Sequence edits in a minibinder against a Bacteroidota glutathione peroxidase

Target, glutathione peroxidase from a Bacteroidota bacterium (possibly a single domain): MKILFIFLYLIFSINSLAQDPGEENSIYRFSVMDVQGNEFDFSCLEGEKILIVNTASKYMFTPQLNDLQELYERYKDRNFIIIAFPANDFFNREPKGNEKIAQRYYKKYKISFPIMSKISVKGDNIHPIYDFLTHKSKNGNIDAEVKWNFHKYLIDRNGYVFKSLNPGTKPFDPEIVEWIEEN

Starting binder, 72 residues: MSEEQLRRLKNRLIEVMKKYLPEEQAEEVRRRFRSEPVDEVMKALNDSLDEDDEDIQRMWYEIDQVVIEELQ

In silico complex, binder last:
Amino acid sequence: MKILFIFLYLIFSINSLAQDPGEENSIYRFSVMDVQGNEFDFSCLEGEKILIVNTASKYMFTPQLNDLQELYERYKDRNFIIIAFPANDFFNREPKGNEKIAQRYYKKYKISFPIMSKISVKGDNIHPIYDFLTHKSKNGNIDAEVKWNFHKYLIDRNGYVFKSLNPGTKPFDPEIVEWIEEN
Amino acid sequence: MSEEQLRRLKNRLIEVMKKYLPEEQAEEVRRRFRSEPVDEVMKALNDSLDEDDEDIQRMWYEIDQVVIEELQ
């Protein structure tokens, strides 16, 4: 009887130590592939304010991608970074593969913030990082599904999801700029 | 999205398409909206259009504005 209880206690203790039950609600636990096939480790962004945005580039009459580039150029030296995830989830507006995406964003549009590999941002094939961004049970703070192209998530300097912003929120909206400029 | 918001979205999308596409093509999209998901119909439309055509580019810009407005 005593040996069985001791053995069950040891098994429970080992499983508790082997599993990390202190789920870190921080984006720093994630590593993703960039659009060129290199690993991008979010823990390298500690201390940065991060704007996460799902993007699409087909029919580029909208100025948002250019405005995001202008925002980045203005603030990149002030502990601020933009991370874009190309996504095809909304009306097939990002249909090409990563090679063509890199050419369009980096060469044609002269984007200089990091572009990740194309992912799904909703539905059954949602990427784990967007499953994290969109669910309070994962991020500890907000429930906010991606509504359209250019949906935004603001991540504080400690890697916690701070806010979700609707697709129509412009990059230079005071809500974003004032947040970047805070202390 | 509510059923009312979705119906309004569909109607507004058709009105945009009528500005840029032959009437018969816009009415075919309206017909498909009655029986198919909006996402699948719009994907198929996008695949059938010339992305370098300036009028098609303007149409999709207007489509984006309609969607953004309905999501607010």

The site lay mostly on target loops, at K58 to T62, F91 to R93, K147, W148 and N166 to G168, with R104 and K108 in a helix alongside. The binder faced this aromatic and basic surface with helices 3 and 4 and the loop between them. All structures and binding outcomes here were computed, with no experimental measurement behind them. Each variant was built on and compared with the template, the best design up to that point. Edits always refer to the binder.

The first variant carried M42K, in helix 3, where methionine packed against target F91. Predicted binding was much lower, and no reliable pose emerged. A charged amine was probably a poor substitute for nonpolar sulfur and carbon beside this ring.

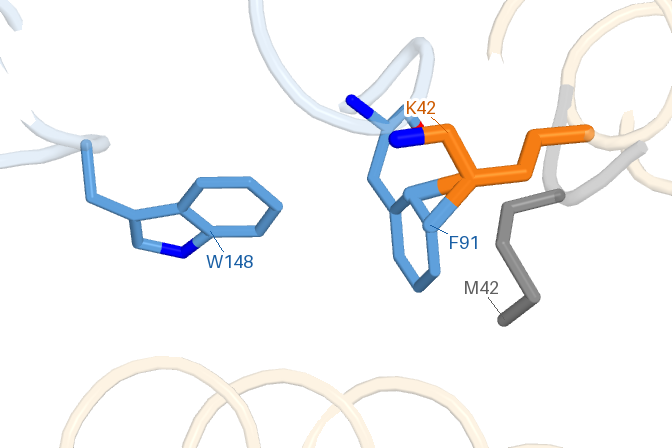
M42K near target F91 and W148, with the old side chain gray, the new one orange and target residues blue. Dashes in these pictures mark polar contacts in a single prediction; some don't hold up in repeat predictions, and the text doesn't count them.

Q72E changed the C-terminal residue, which had no stable contact with the target. Predicted affinity improved, and this variant became the template. The glutamate also lacked a stable contact, so contacts did not explain the gain, although added negative charge may have suited the basic site.

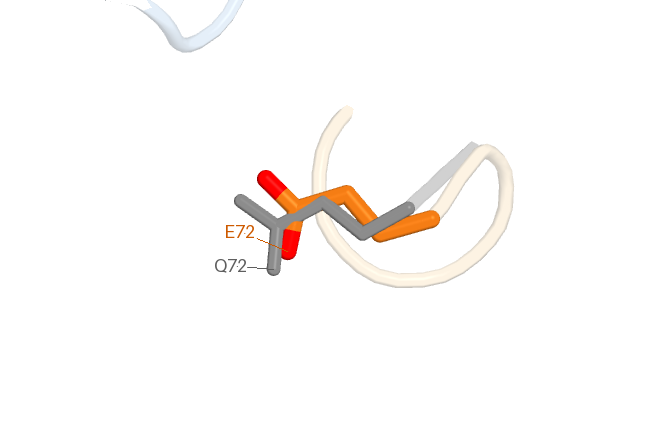
Q72E, with no target residue near enough to be drawn.

M42Y was paired with R58M in helix 4, at positions resting on target F91 and F61, respectively. The modelled association deteriorated sharply. Both new residues kept those partners, and binder D64 gained a hydrogen bond to target W148. The contacts did not account for the loss, which could not be assigned to either edit.

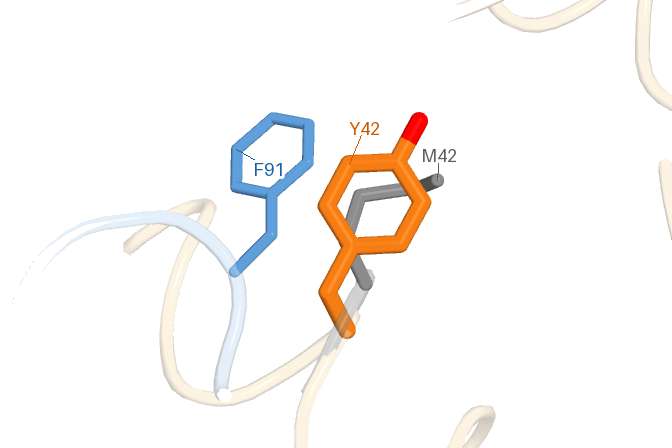
M42Y beside target F91.

E51M replaced a glutamate in the connecting loop that packed against target K58 and Y59 and formed a salt bridge with target R104. It left the predicted hold much looser. Methionine touched K58 and R104 but had no charge to pair with either, the likely cause.

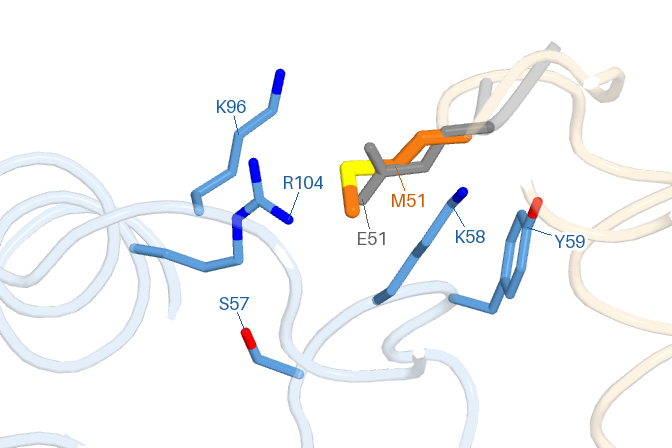
E51M with target K58, Y59 and R104.

N46Y was combined with R58I. In helix 3, N46 hydrogen-bonded to target K58 and Y59 and to the backbone of target F91 and N92, while binder R58 lay against target F61. The pair appeared strongly unfavorable to predicted binding and gave no dependable pose. Tyrosine may have been too bulky to fit between the two target loops, but its effect was not separated from that of R58I.

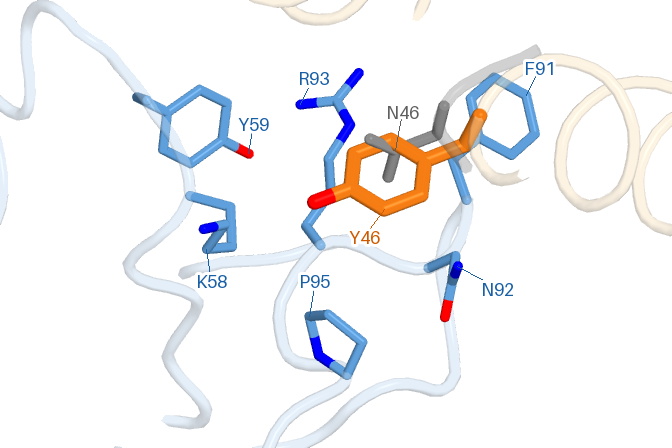
N46Y among target K58, Y59, F91, N92 and R93.

N46T placed a smaller polar residue at that same hydrogen-bonding position. Computed binding was about steady, and the template was retained. Threonine kept backbone hydrogen bonds to target K58 and Y59 and still bonded to the backbone of target F91. Binder L49 gained packing and a backbone hydrogen bond with Y59, and D64 bonded to target W148, perhaps offsetting the lost asparagine bonds and the departure of binder I63 from F91.

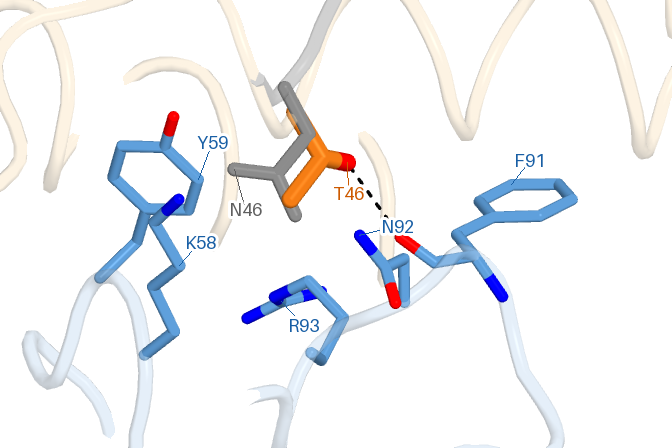
N46T with target K58, Y59 and F91 to R93.

E51R reversed the charge of the residue paired with target R104. Predicted affinity was compromised. Arginine only grazed target Y59, and the salt bridge was gone, consistent with repulsion from target K58 and R104. The contacts did not show why this cost less than methionine.

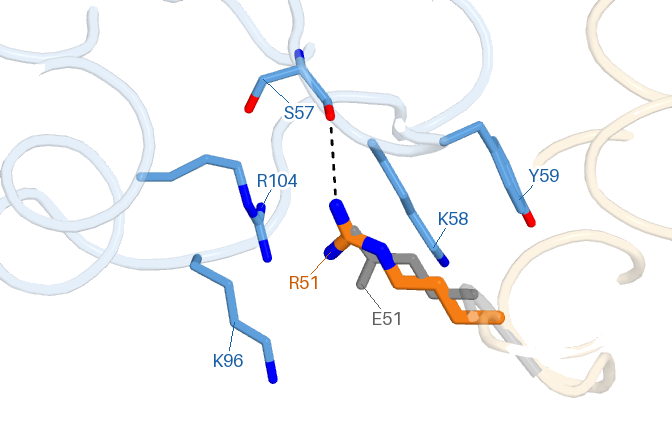
E51R near target K58, Y59 and R104.

Q57E altered a helix 4 glutamine that packed against target M60 and F61. The modelled association weakened. Glutamate touched target Y59 and F61 but left M60, and the bond from binder D64 to target W148 appeared again. A carboxylate is costly to strip of water, which may have disfavored it on this largely nonpolar patch.

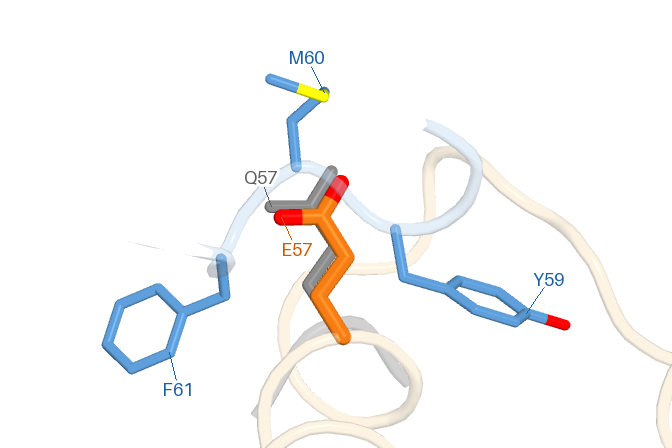
Q57E beside target Y59, M60 and F61.

N46V replaced the amide bonded to both target loops with a nonpolar group shaped like threonine. It left the computed hold looser. Valine kept backbone hydrogen bonds to target K58 and Y59 and packed against them and target F91 and R93, but made no bond to the F91 backbone. The comparison with threonine suggested that a polar group mattered here.

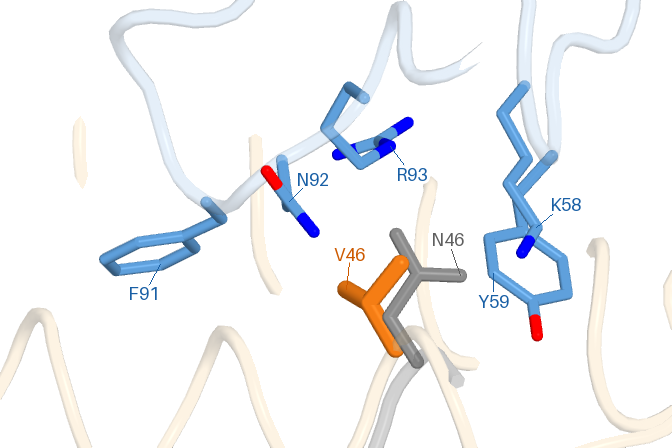
N46V among target K58, Y59, F91 and R93.

N46L put a longer nonpolar side chain in place of the same asparagine. It proved highly unfavorable to predicted binding. Leucine packed against target K58, Y59 and N92 but kept only its backbone hydrogen bond to Y59. Binder E51 lost its salt bridge to target R104, and binder I56 left Y59, suggesting that leucine both removed polar bonds and displaced its neighbors.

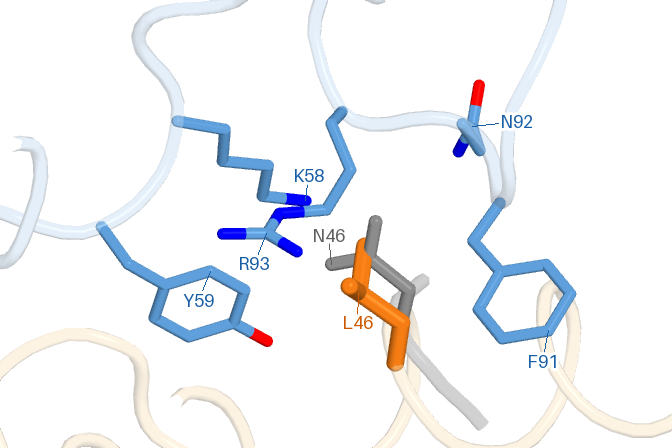
N46L with target K58, Y59 and N92.

D64T changed the helix 4 aspartate that formed a salt bridge with target R93. Predicted binding was far lower, and the binder could not be placed with confidence. Neutral threonine could not replace the charge pair, which probably helped anchor this helix.

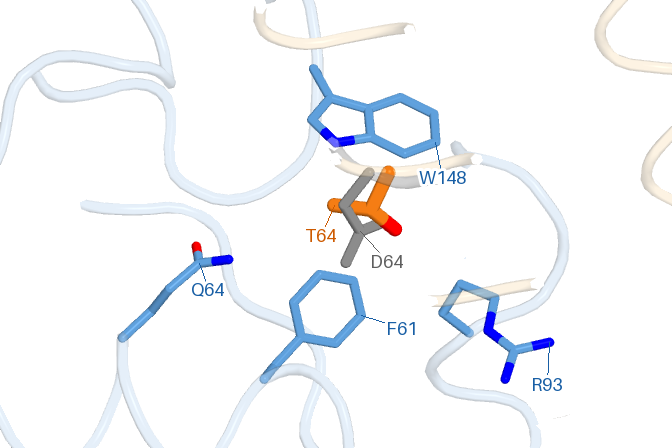
D64T near target R93 and W148.

V67M lengthened a helix 4 residue that rested on target W148. Predicted affinity improved, and the edit joined Q72E in the template. Methionine reached target F91 as well as W148, its flexible chain plausibly filling space between the rings. Binder I68 gained contact with target P167, and D64 bonded to W148, while binder V38 and I63 left F91 and D47 lost its hydrogen bond to target N92.

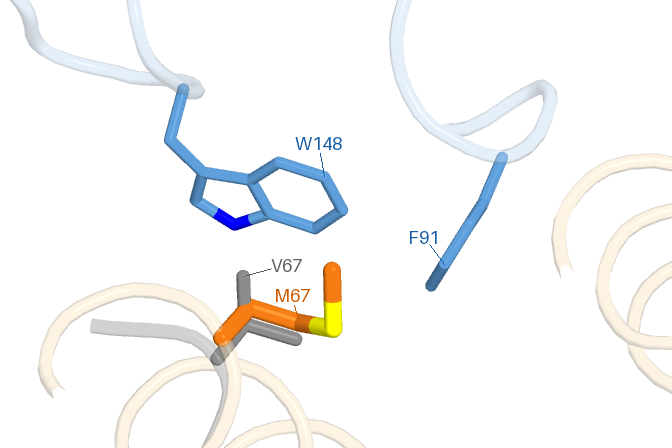
V67M with target F91 and W148.

E51F put an aromatic ring in place of the glutamate facing target K58, Y59 and R104. The modelled association deteriorated greatly. Phenylalanine still packed against K58 and Y59, but the salt bridge disappeared, and binder I56 lost Y59. Binder D47 regained its bond to target N92. As with methionine, packing apparently could not stand in for negative charge.

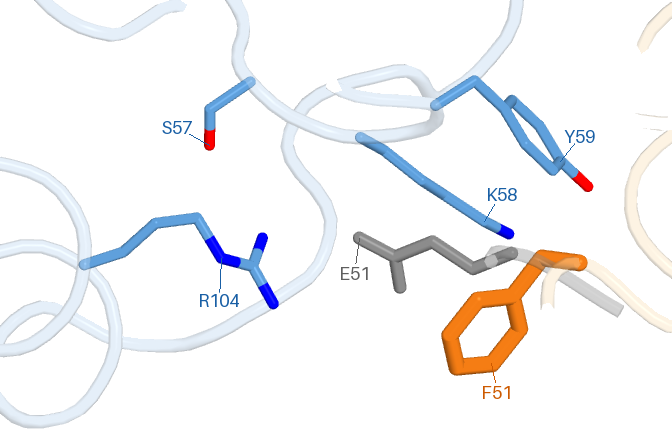
E51F beside target K58, Y59 and R104.

N46T was then combined with I56A, changing the asparagine between the target loops and a helix 4 isoleucine lying on target Y59. The pair left the predicted hold tighter, and both edits entered the template. T46 kept hydrogen bonds to target K58, Y59 and F91 and packed against target N92 and R93, while A56 still touched Y59. Binder L49 gained packing and a backbone bond with Y59, and Q57 gained target F61, although binder D39 left F91 and W60 lost a hydrogen bond to Y59. The smaller residues may have let the binder settle around Y59. N46T alone had been neutral on an earlier template, but I56A was never tested alone, so the gain belonged to the pair.

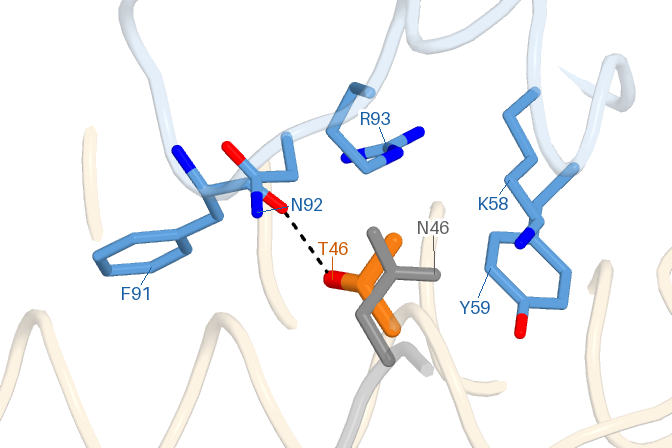
N46T, made together with I56A, among target K58, Y59 and F91 to R93.

D47N neutralized a helix 3 aspartate that only brushed target K58 and N92. It appeared inconsequential for predicted binding and was not carried forward. Asparagine made the same marginal contacts, suggesting that this charge contributed little.

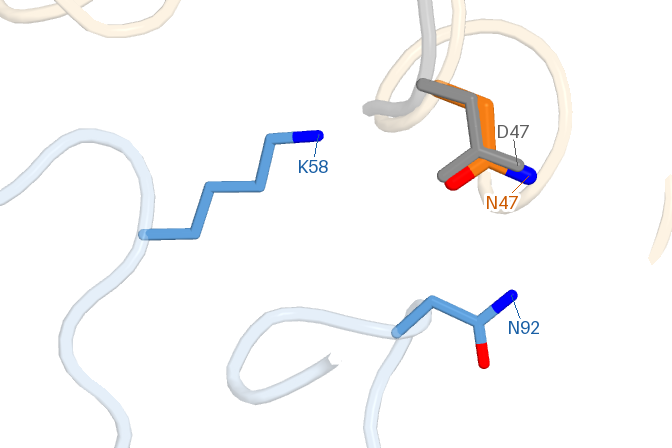
D47N near target K58 and N92.

V38I was paired with Q57E. In helix 3, V38 grazed target F91, while Q57 packed against target Y59, M60 and F61. Computed binding was much lower. I38 had no stable contact, E57 kept only Y59, and binder T46, L49 and E51 all lost their packing on that ring. The result agreed with the earlier penalty for Q57E, although V38I may have added to it.

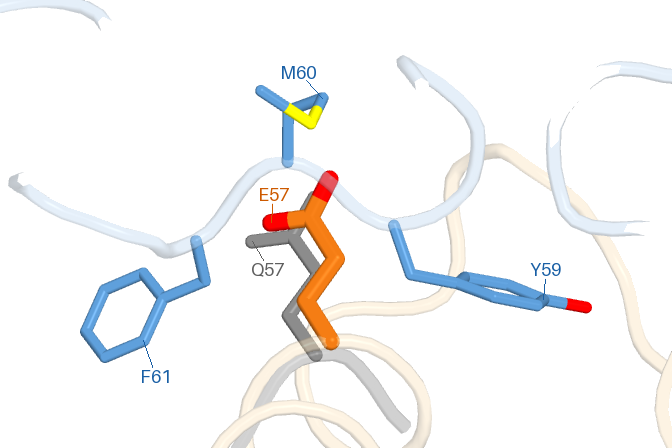
Q57E beside target Y59, M60 and F61.

I68G removed a helix 4 side chain that packed against target W148, P167 and G168. Predicted affinity was severely compromised. Glycine made no lasting contact, although binder V38 regained target F91. Lost nonpolar packing was the likely cause, and glycine may also have destabilized the helix.

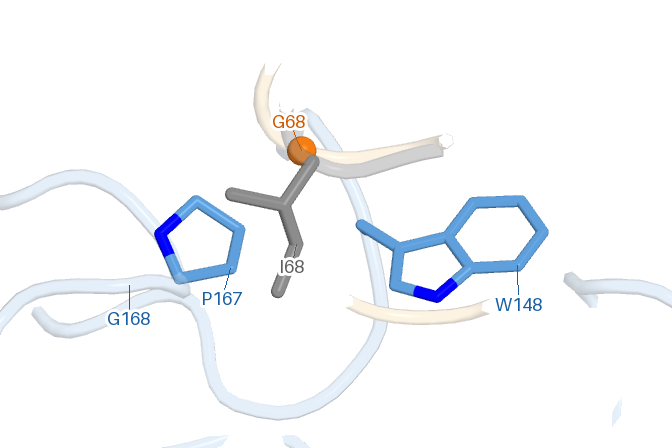
I68G with target W148, P167 and G168.

The best design carried N46T, I56A, V67M and Q72E. It was predicted to bind far better than the starting design, with a confidently modelled interface in which binder E72 now touched target N166.

Final binder: MSEEQLRRLKNRLIEVMKKYLPEEQAEEVRRRFRSEPVDEVMKALTDSLDEDDEDAQRMWYEIDQVMIEELE

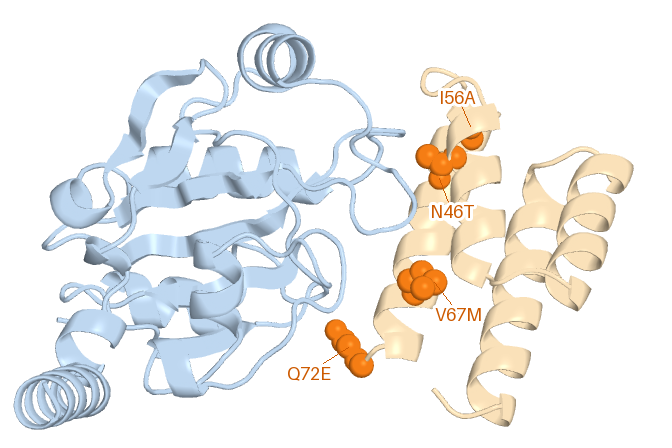
The final complex, with the target pale blue, the binder pale orange and side chains that differ from the start shown as orange spheres.

Overall, the predictions favored acidic residues at binder positions 51 and 64, paired with target R104 and R93, and nonpolar packing from M42, M67 and I68 across target F91, W148 and P167. Position 46 suited a small polar side chain able to bond to the target backbone, with threonine and A56 the best combination tried. Neutral glutamine was preferred at 57, against target Y59 to F61, and glutamate at the C terminus, while position 47 accepted an acid or an amide. Binder L49, W60, Y61 and L71 also lined the interface but were not varied. The predictions argued against removing either salt bridge, placing lysine at 42 or glutamate at 57, using nonpolar residues at 46, and stripping the side chain from 68.